# Mutations in a minibinder against a bacterial MoaD/ThiS family protein

The binder covers a largely hydrophobic face of the β-strands of a bacterial MoaD/ThiS family protein, together with neighbouring loops and the C-terminal tail. All structures and binding outcomes described here come from computation, not experiment.

Target sequence: MKVINLQIKFVGIPLKNVKKKDYFLTIKTNQENITLKDVLQALSEKGIYVDLNLPGILVLINGINYQFLGGLHSEIKNGALLVITTFAGGG

Starting binder, 94 residues: SLSPAEKLVKRIKRFIKEVKSKPEHSDKEYKALRKKLNKIYDDLADADLSDPKVRAAFNALNALFNNGAKLGKPEAGPSAAELARNKAKAERSQ

Here is the predicted structure of the unmutated complex.
């Protein structure tokens, strides 16, 4: 059993069930590695639904856009800082 | 004197310039840039994004990363101790 602690900032995205823009998430898992997909699933279990198909959506993992890593399969390490935001005016 | 919004816009522009000033930065420089970015997004989360100058700076910042800027390696996030401090600070802001 491994414990992964994350800090997630929601910026410019109105999300249901997110009262604070700085969200701290704990994931307990038997998996060797967790991915962004696992993080989004854990958020959904808390009632927080992030739609990666939103126009202008941007997810940063420690200051790197997830699309330049492994996308949904990007590995998330303990202590990671995520920013979930929208690229406003994306059309 | 500059308003808080004008100061935020200036900080964002300076940050973008700093990131672009070199093709690569040292690990220490990337750590400092990630801390500056964290504070900028904290302030953007509280900012009026309907203000055209703030909105333009916000879009320019996000475009930097959409265009492939990377602030170090993907595993180089906050330590567990830094995360605990960030959590304690956020809880005290009530």
């Amino acid at each position: 059993m491994k414990v992964i602690n994350l800090q997630i900032k929601f910026v410019g995205i109105p999300l249901k069930n997110v009262k604070k823009k700085d969200y701290f998430l704990t994931i307990k898992t038997n998996q060797e590695n967790i991915t962004l997909k696992d993080v989004l699933q854990a958020l959904s279990e808390k009632g927080i639904y992030v739609d990666l198909n939103l126009p202008g959506i941007l997810v940063l993992i420690n200051g790197i856009n997830y699309q330049f890593l492994g996308g949904l399969h990007s590995e998330i390490k303990n202590g990671a800082l995520l920013v979930i935001t929208t690229f406003a005016g994306g059309g | 004197s500059l308003s808080p919004a004008e100061k935020l816009v200036k900080r964002i522009k300076r940050f973008i310039k700093e990131v672009k000033s070199k093709p690569e930065h040292s690990d220490k420089e990337y750590k400092a840039l990630r801390k500056k970015l964290n504070k900028i997004y904290d302030d953007l989360a509280d900012a009026d994004l309907s203000d055209p100058k703030v909105r333009a700076a916000f879009n320019a910042l996000n475009a930097l990363f959409n265009n492939g800027a990377k602030l170090g390696k993907p595993e180089a996030g906050p330590s567990a101790a830094e995360l605990a401090r960030n959590k304690a600070k956020a809880e005290r802001s009530q």

At the start, helices 2 and 3 of the binder cover target Val11, Leu58, Leu60 and Val83. A long loop follows target Asn62 to Ile64, and helix 4 rests on target Gln7 and Phe24. Each variant is compared with the working design, the best-ranked sequence up to that point. All mutations are in the binder.

## F58K

F58K ranks far worse than the starting design. Phe58, in helix 3, packs against target Val11 and Ala88, whereas the lysine variant cannot be placed on the target with confidence. A charged, flexible side chain is probably a poor substitute for a ring on this nonpolar patch.

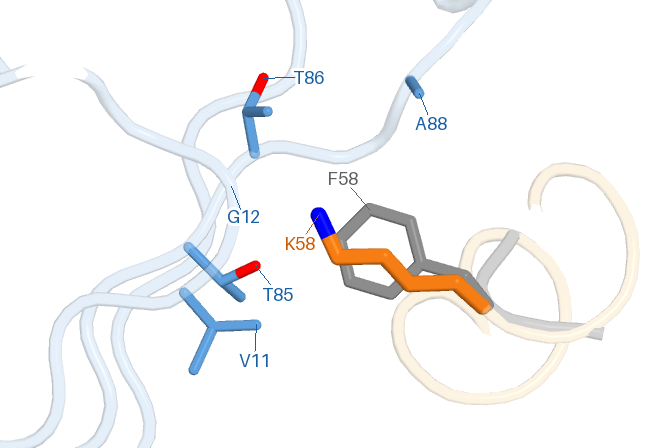
F58K, laid onto the earlier pose near target Val11 and Ala88, with the old side chain gray, the new one orange and target residues blue. Dashes in these pictures mark polar contacts in a single prediction; the text counts only contacts that most of the models share.

## F58S, P74G and N86Q

Together, F58S, P74G and N86Q rank far worse. The predicted pose is again unreliable. Serine removes the ring at 58, glycine replaces a loop proline that packs on target Ile64 and Leu69, and glutamine lengthens a helix 4 residue that hydrogen-bonds to target Gln7. Losing Phe58 is a plausible cause, but the effects cannot be separated.

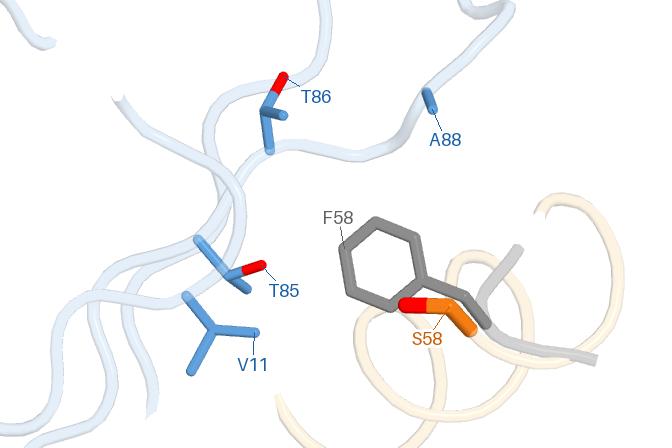
F58S, laid onto the earlier pose, beside target Val11, Thr85, Thr86 and Ala88.

## L71I

Despite being conservative, L71I ranks far worse. Both residues pack on target Gly63 and share a backbone hydrogen bond with it. Elsewhere, binder Phe65 loses contact with Gly63, and binder Asn38 with target Lys9. Branching near the backbone may strain the loop, though the contacts hardly explain so large a drop.

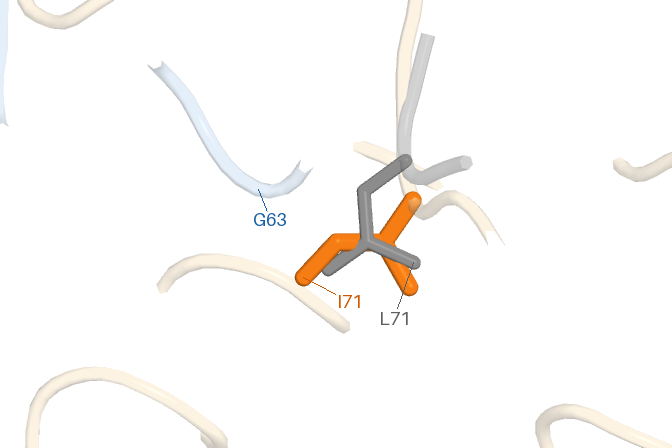
L71I next to target Gly63.

## P78L

P78L ranks better and becomes the working design. Leucine keeps this loop position against target Leu81 and adds a backbone hydrogen bond to target Gly79. Proline has no amide hydrogen to donate, so freeing the backbone is a likely source of the gain. Binder Asp42 also gains a backbone hydrogen bond with target Lys21, and Tyr41 replaces Asn38 against target Lys9.

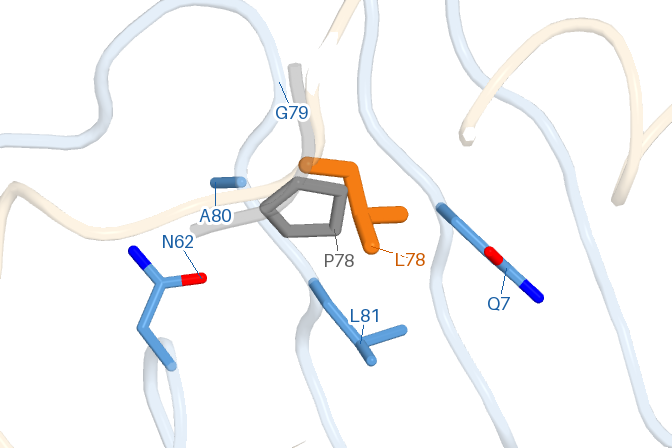
P78L among target Gln7, Gly79 and Leu81.

## E75L

With E75L, the design ranks worse. Either side chain packs on target Lys77 from the loop, but leucine gives up a negative charge that may complement the lysine. The hydrogen bond from binder Asn59 to the backbone of target Ala88 also disappears.

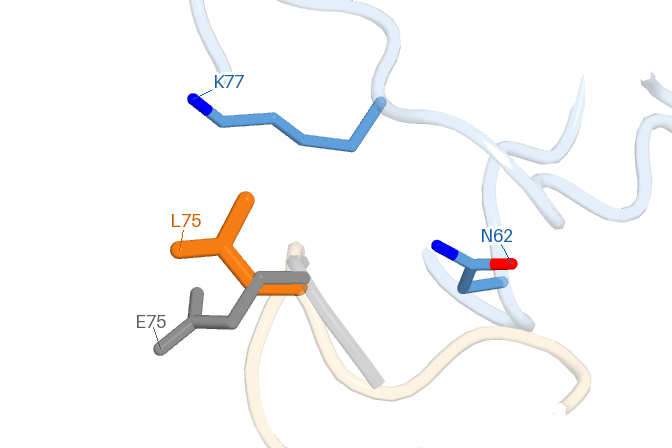
E75L near target Asn62 and Lys77.

## N62L

N62L ranks worse than the working design. In helix 3, Asn62 packs on target Leu58 and hydrogen-bonds to the backbone of target Thr86. Leucine trades that bond for wider packing across Leu58, Thr85, Thr86 and Phe87, while binder Tyr41 loses target Lys9 and binder Phe65 loses target Gly63. In this background, the added packing apparently does not repay the losses.

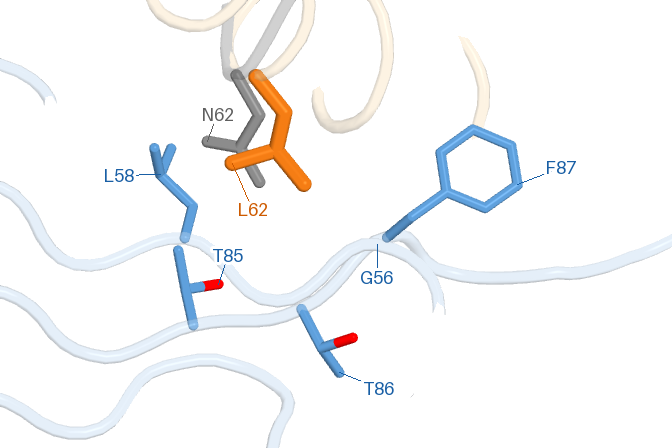
N62L with target Leu58, Thr85, Thr86 and Phe87.

## L37S, Y41F and N62L

The combination of L37S, Y41F and N62L ranks better, and all three are carried forward. In helix 2, Leu37 only grazes the target and Ser37 makes no lasting contact. Phe41 retains the tyrosine's packing on target Val11, Leu60 and Val83, but not on Lys9. Leu62 makes the same contacts as before.

Since N62L alone ranks worse, the gain requires one or both helix 2 mutations. Removing the tyrosine hydroxyl may suit the hydrophobic surface, but neither mutation is tested by itself.

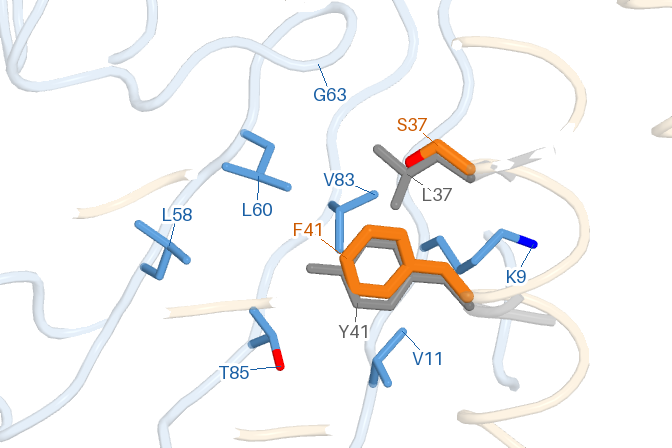
Y41F and L37S facing target Val11, Leu60, Gly63 and Val83.

## L71F

The L71F variant ranks worse. Phenylalanine only brushes target Asn62, Gly63 and Ile64, giving up leucine's packing and backbone hydrogen bond at Gly63. The ring may fit poorly where the two backbones meet.

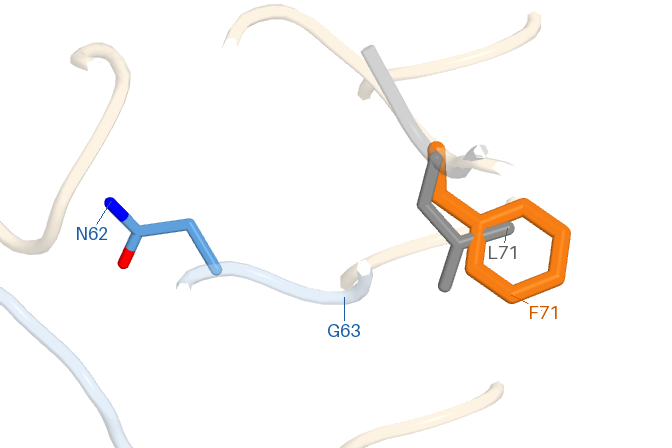
L71F beside target Asn62 and Gly63.

## F65K

F65K leaves the design ranking far worse. Phe65, in helix 3, packs on target Leu60 and Gly63. Lysine still reaches Leu60 and hydrogen-bonds to the Gly63 backbone, but binder Leu71 loses its own bond to Gly63 and binder Lys70 leaves target Ile64. The ring may help seat the adjoining loop.

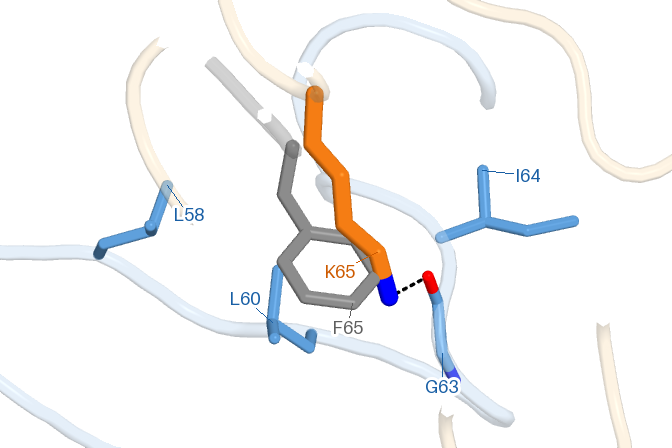
F65K with target Leu58, Leu60, Gly63 and Ile64.

## D42E

D42E ranks about the same and is not retained. Asp42, in helix 2, forms a salt bridge with target Lys9 but lies near the like-charged target Asp22. Glutamate scarcely contacts Lys9 and avoids Asp22, so the lost attraction and relieved repulsion may cancel.

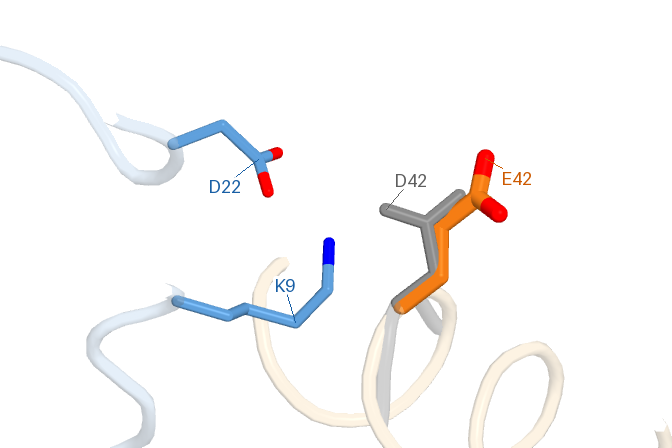
D42E near target Lys9 and Asp22.

## L44F, L71W and L78I

A variant carrying L44F, L71W and L78I ranks far worse. Phe44, in helix 2, touches the target only lightly, as leucine does. Trp71 preserves the contacts with target Gly63, and Ile78 keeps the bond to target Gly79 but leaves Leu81. Binder Phe58 loses its packing on target Thr86, Phe87 and Ala88. The added bulk may displace it, although no single mutation can be blamed.

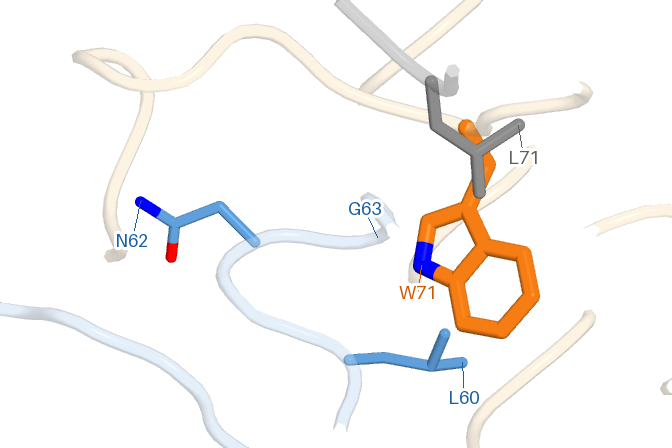
L71W near target Leu60, Asn62 and Gly63.

## A63K

The ranking is essentially unchanged by A63K, which is set aside. Ala63, in helix 3, packs on target Phe87, while lysine makes only glancing contact. This small contact appears dispensable.

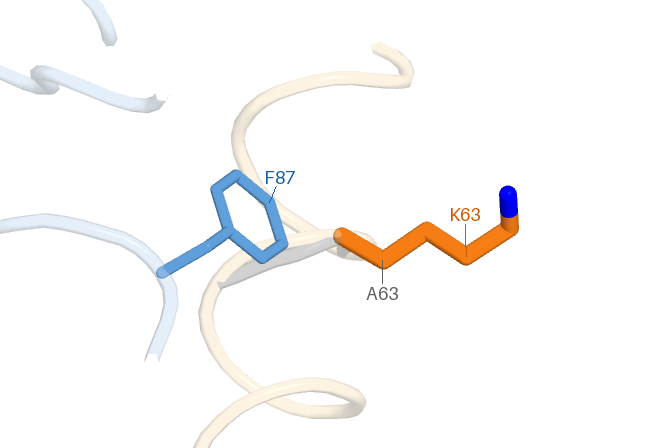
A63K beside target Phe87.

## L62I

Swapping leucine for its isomer in L62I ranks worse. Isoleucine keeps target Leu58 but loses Thr85, Thr86 and Phe87, and binder Asn66 also leaves Phe87. Hydrophobicity alone seems insufficient, as leucine's shape reaches more of this surface.

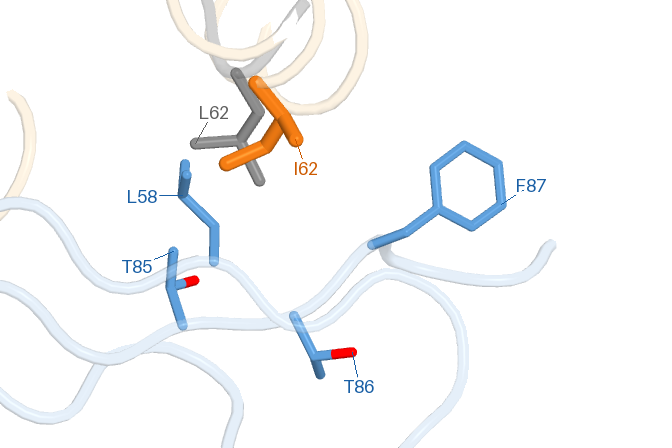
L62I with target Leu58, Thr85, Thr86 and Phe87.

## L78I

On its own, L78I ranks level with the working design, which keeps leucine. Both residues pack on target Leu81 and form the backbone hydrogen bond to target Gly79. This supports a backbone explanation for the gain over proline, and suggests that the earlier drop with L44F and L71W depends on one or both of those mutations.

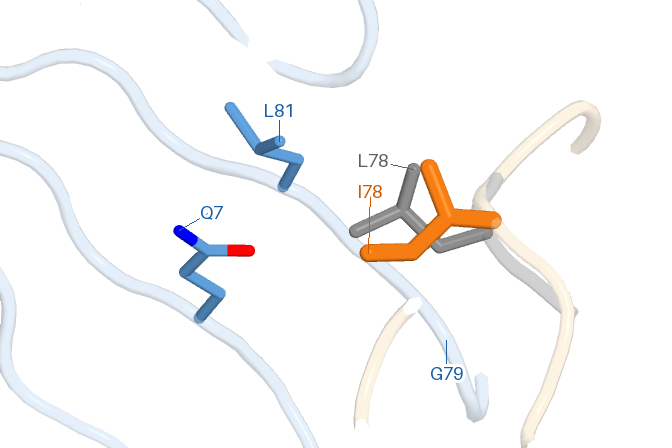
L78I among target Gln7, Gly79 and Leu81.

## R34D, G72F and Q94W

R34D, G72F and Q94W jointly rank far worse. Position 34, in helix 2, has little target contact before or after. In the loop, Phe72 packs on target Gly63, while binder Leu71 loses both its contacts there and Lys70 leaves target Ile64. Terminal Trp94 abandons glutamine's packing on target Lys20 and its hydrogen bonds to the Lys21 and Asp22 backbone. Either disruption could contribute, as could the charge reversal.

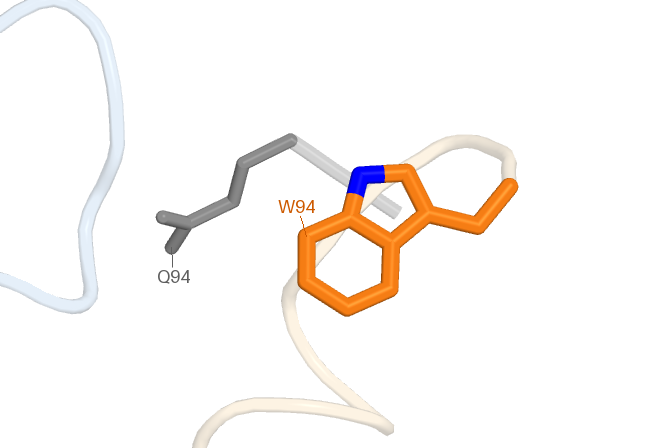
Q94W, with the old binder laid onto the new pose and no target residue close enough to draw.

## L62Q

L62Q ranks worse. Glutamine hydrogen-bonds to the backbone of target Gly56 and packs on Leu58 and Phe87, but gives up Thr85 and Thr86. Binder Arg55 and Asn59 also lose their contacts with target Ala88. The new bond apparently does not make up for the reduced contact along the tail.

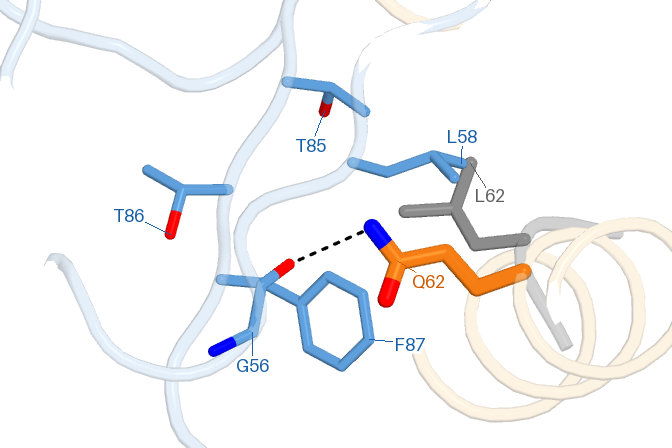
L62Q near target Gly56, Leu58 and Phe87.

## D42N, R55G and L62Y

Combined, D42N, R55G and L62Y rank worse. Asn42 turns the salt bridge with target Lys9 into a hydrogen bond. Gly55 loses arginine's packing on target Ala88 and Gly90 and may destabilize helix 3. Tyr62 bonds to the target Gly56 backbone and packs broadly, but binder Phe58 leaves target Val11. The individual contributions are unresolved.

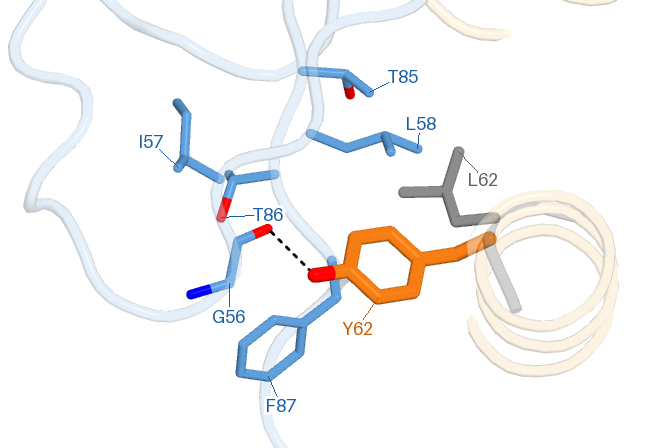
L62Y with target Gly56, Leu58, Thr86 and Phe87.

## F65L, A69E and K87I

The set F65L, A69E and K87I ranks far worse. Leu65 keeps target Leu60 but loses Gly63, and in the loop Glu69 loses alanine's faint contact with Gly63. Ile87, in helix 4, packs on target Phe24 as lysine does. The drop is consistent with a need for the ring at 65, though this variant does not isolate it.

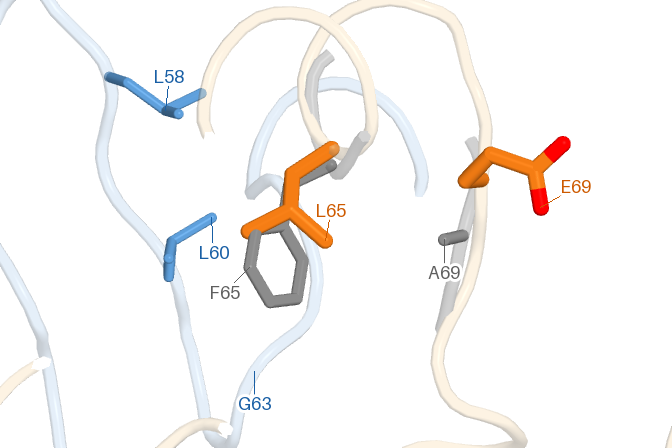
F65L and A69E near target Leu58, Leu60 and Gly63.

## The resulting design

The best design carries L37S, Y41F, N62L and P78L. It ranks far better than the start, and its interface is predicted with confidence.

Final sequence: SLSPAEKLVKRIKRFIKEVKSKPEHSDKEYKALRKKSNKIFDDLADADLSDPKVRAAFNALLALFNNGAKLGKPEAGLSAAELARNKAKAERSQ

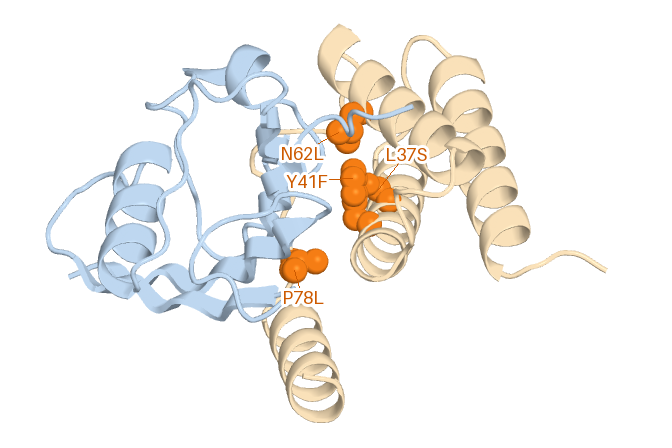
The whole final complex, with the target pale blue, the binder pale orange and side chains that differ from the start as orange spheres.

## What the target wants from a binder

The predictions favor a hydrophobic centre built from binder Phe41 on target Val11, Leu60 and Val83, Phe58 on Val11 and Thr86 to Ala88, and Phe65 on Leu60 and Gly63. Leucine is preferred at 62, against target Leu58 and Thr85 to Phe87, but its benefit is seen only in company with Ser37 and Phe41.

In the loop, they favor leucine at 71, paired with the backbone of target Gly63, and glutamate over leucine at 75, beside target Lys77. Position 78 suits leucine or isoleucine, either of which can bond through its backbone to target Gly79. Helix 4 stays on target Gln7 and Phe24, though none of its residues is tested alone. Positions 42 and 63 tolerate glutamate and lysine, respectively.

The predictions argue against lysine at 58 or 65, proline at 78, isoleucine or aromatic rings at 71, and isoleucine or glutamine at 62. Variants that add a hydrogen bond while giving up central packing consistently rank worse.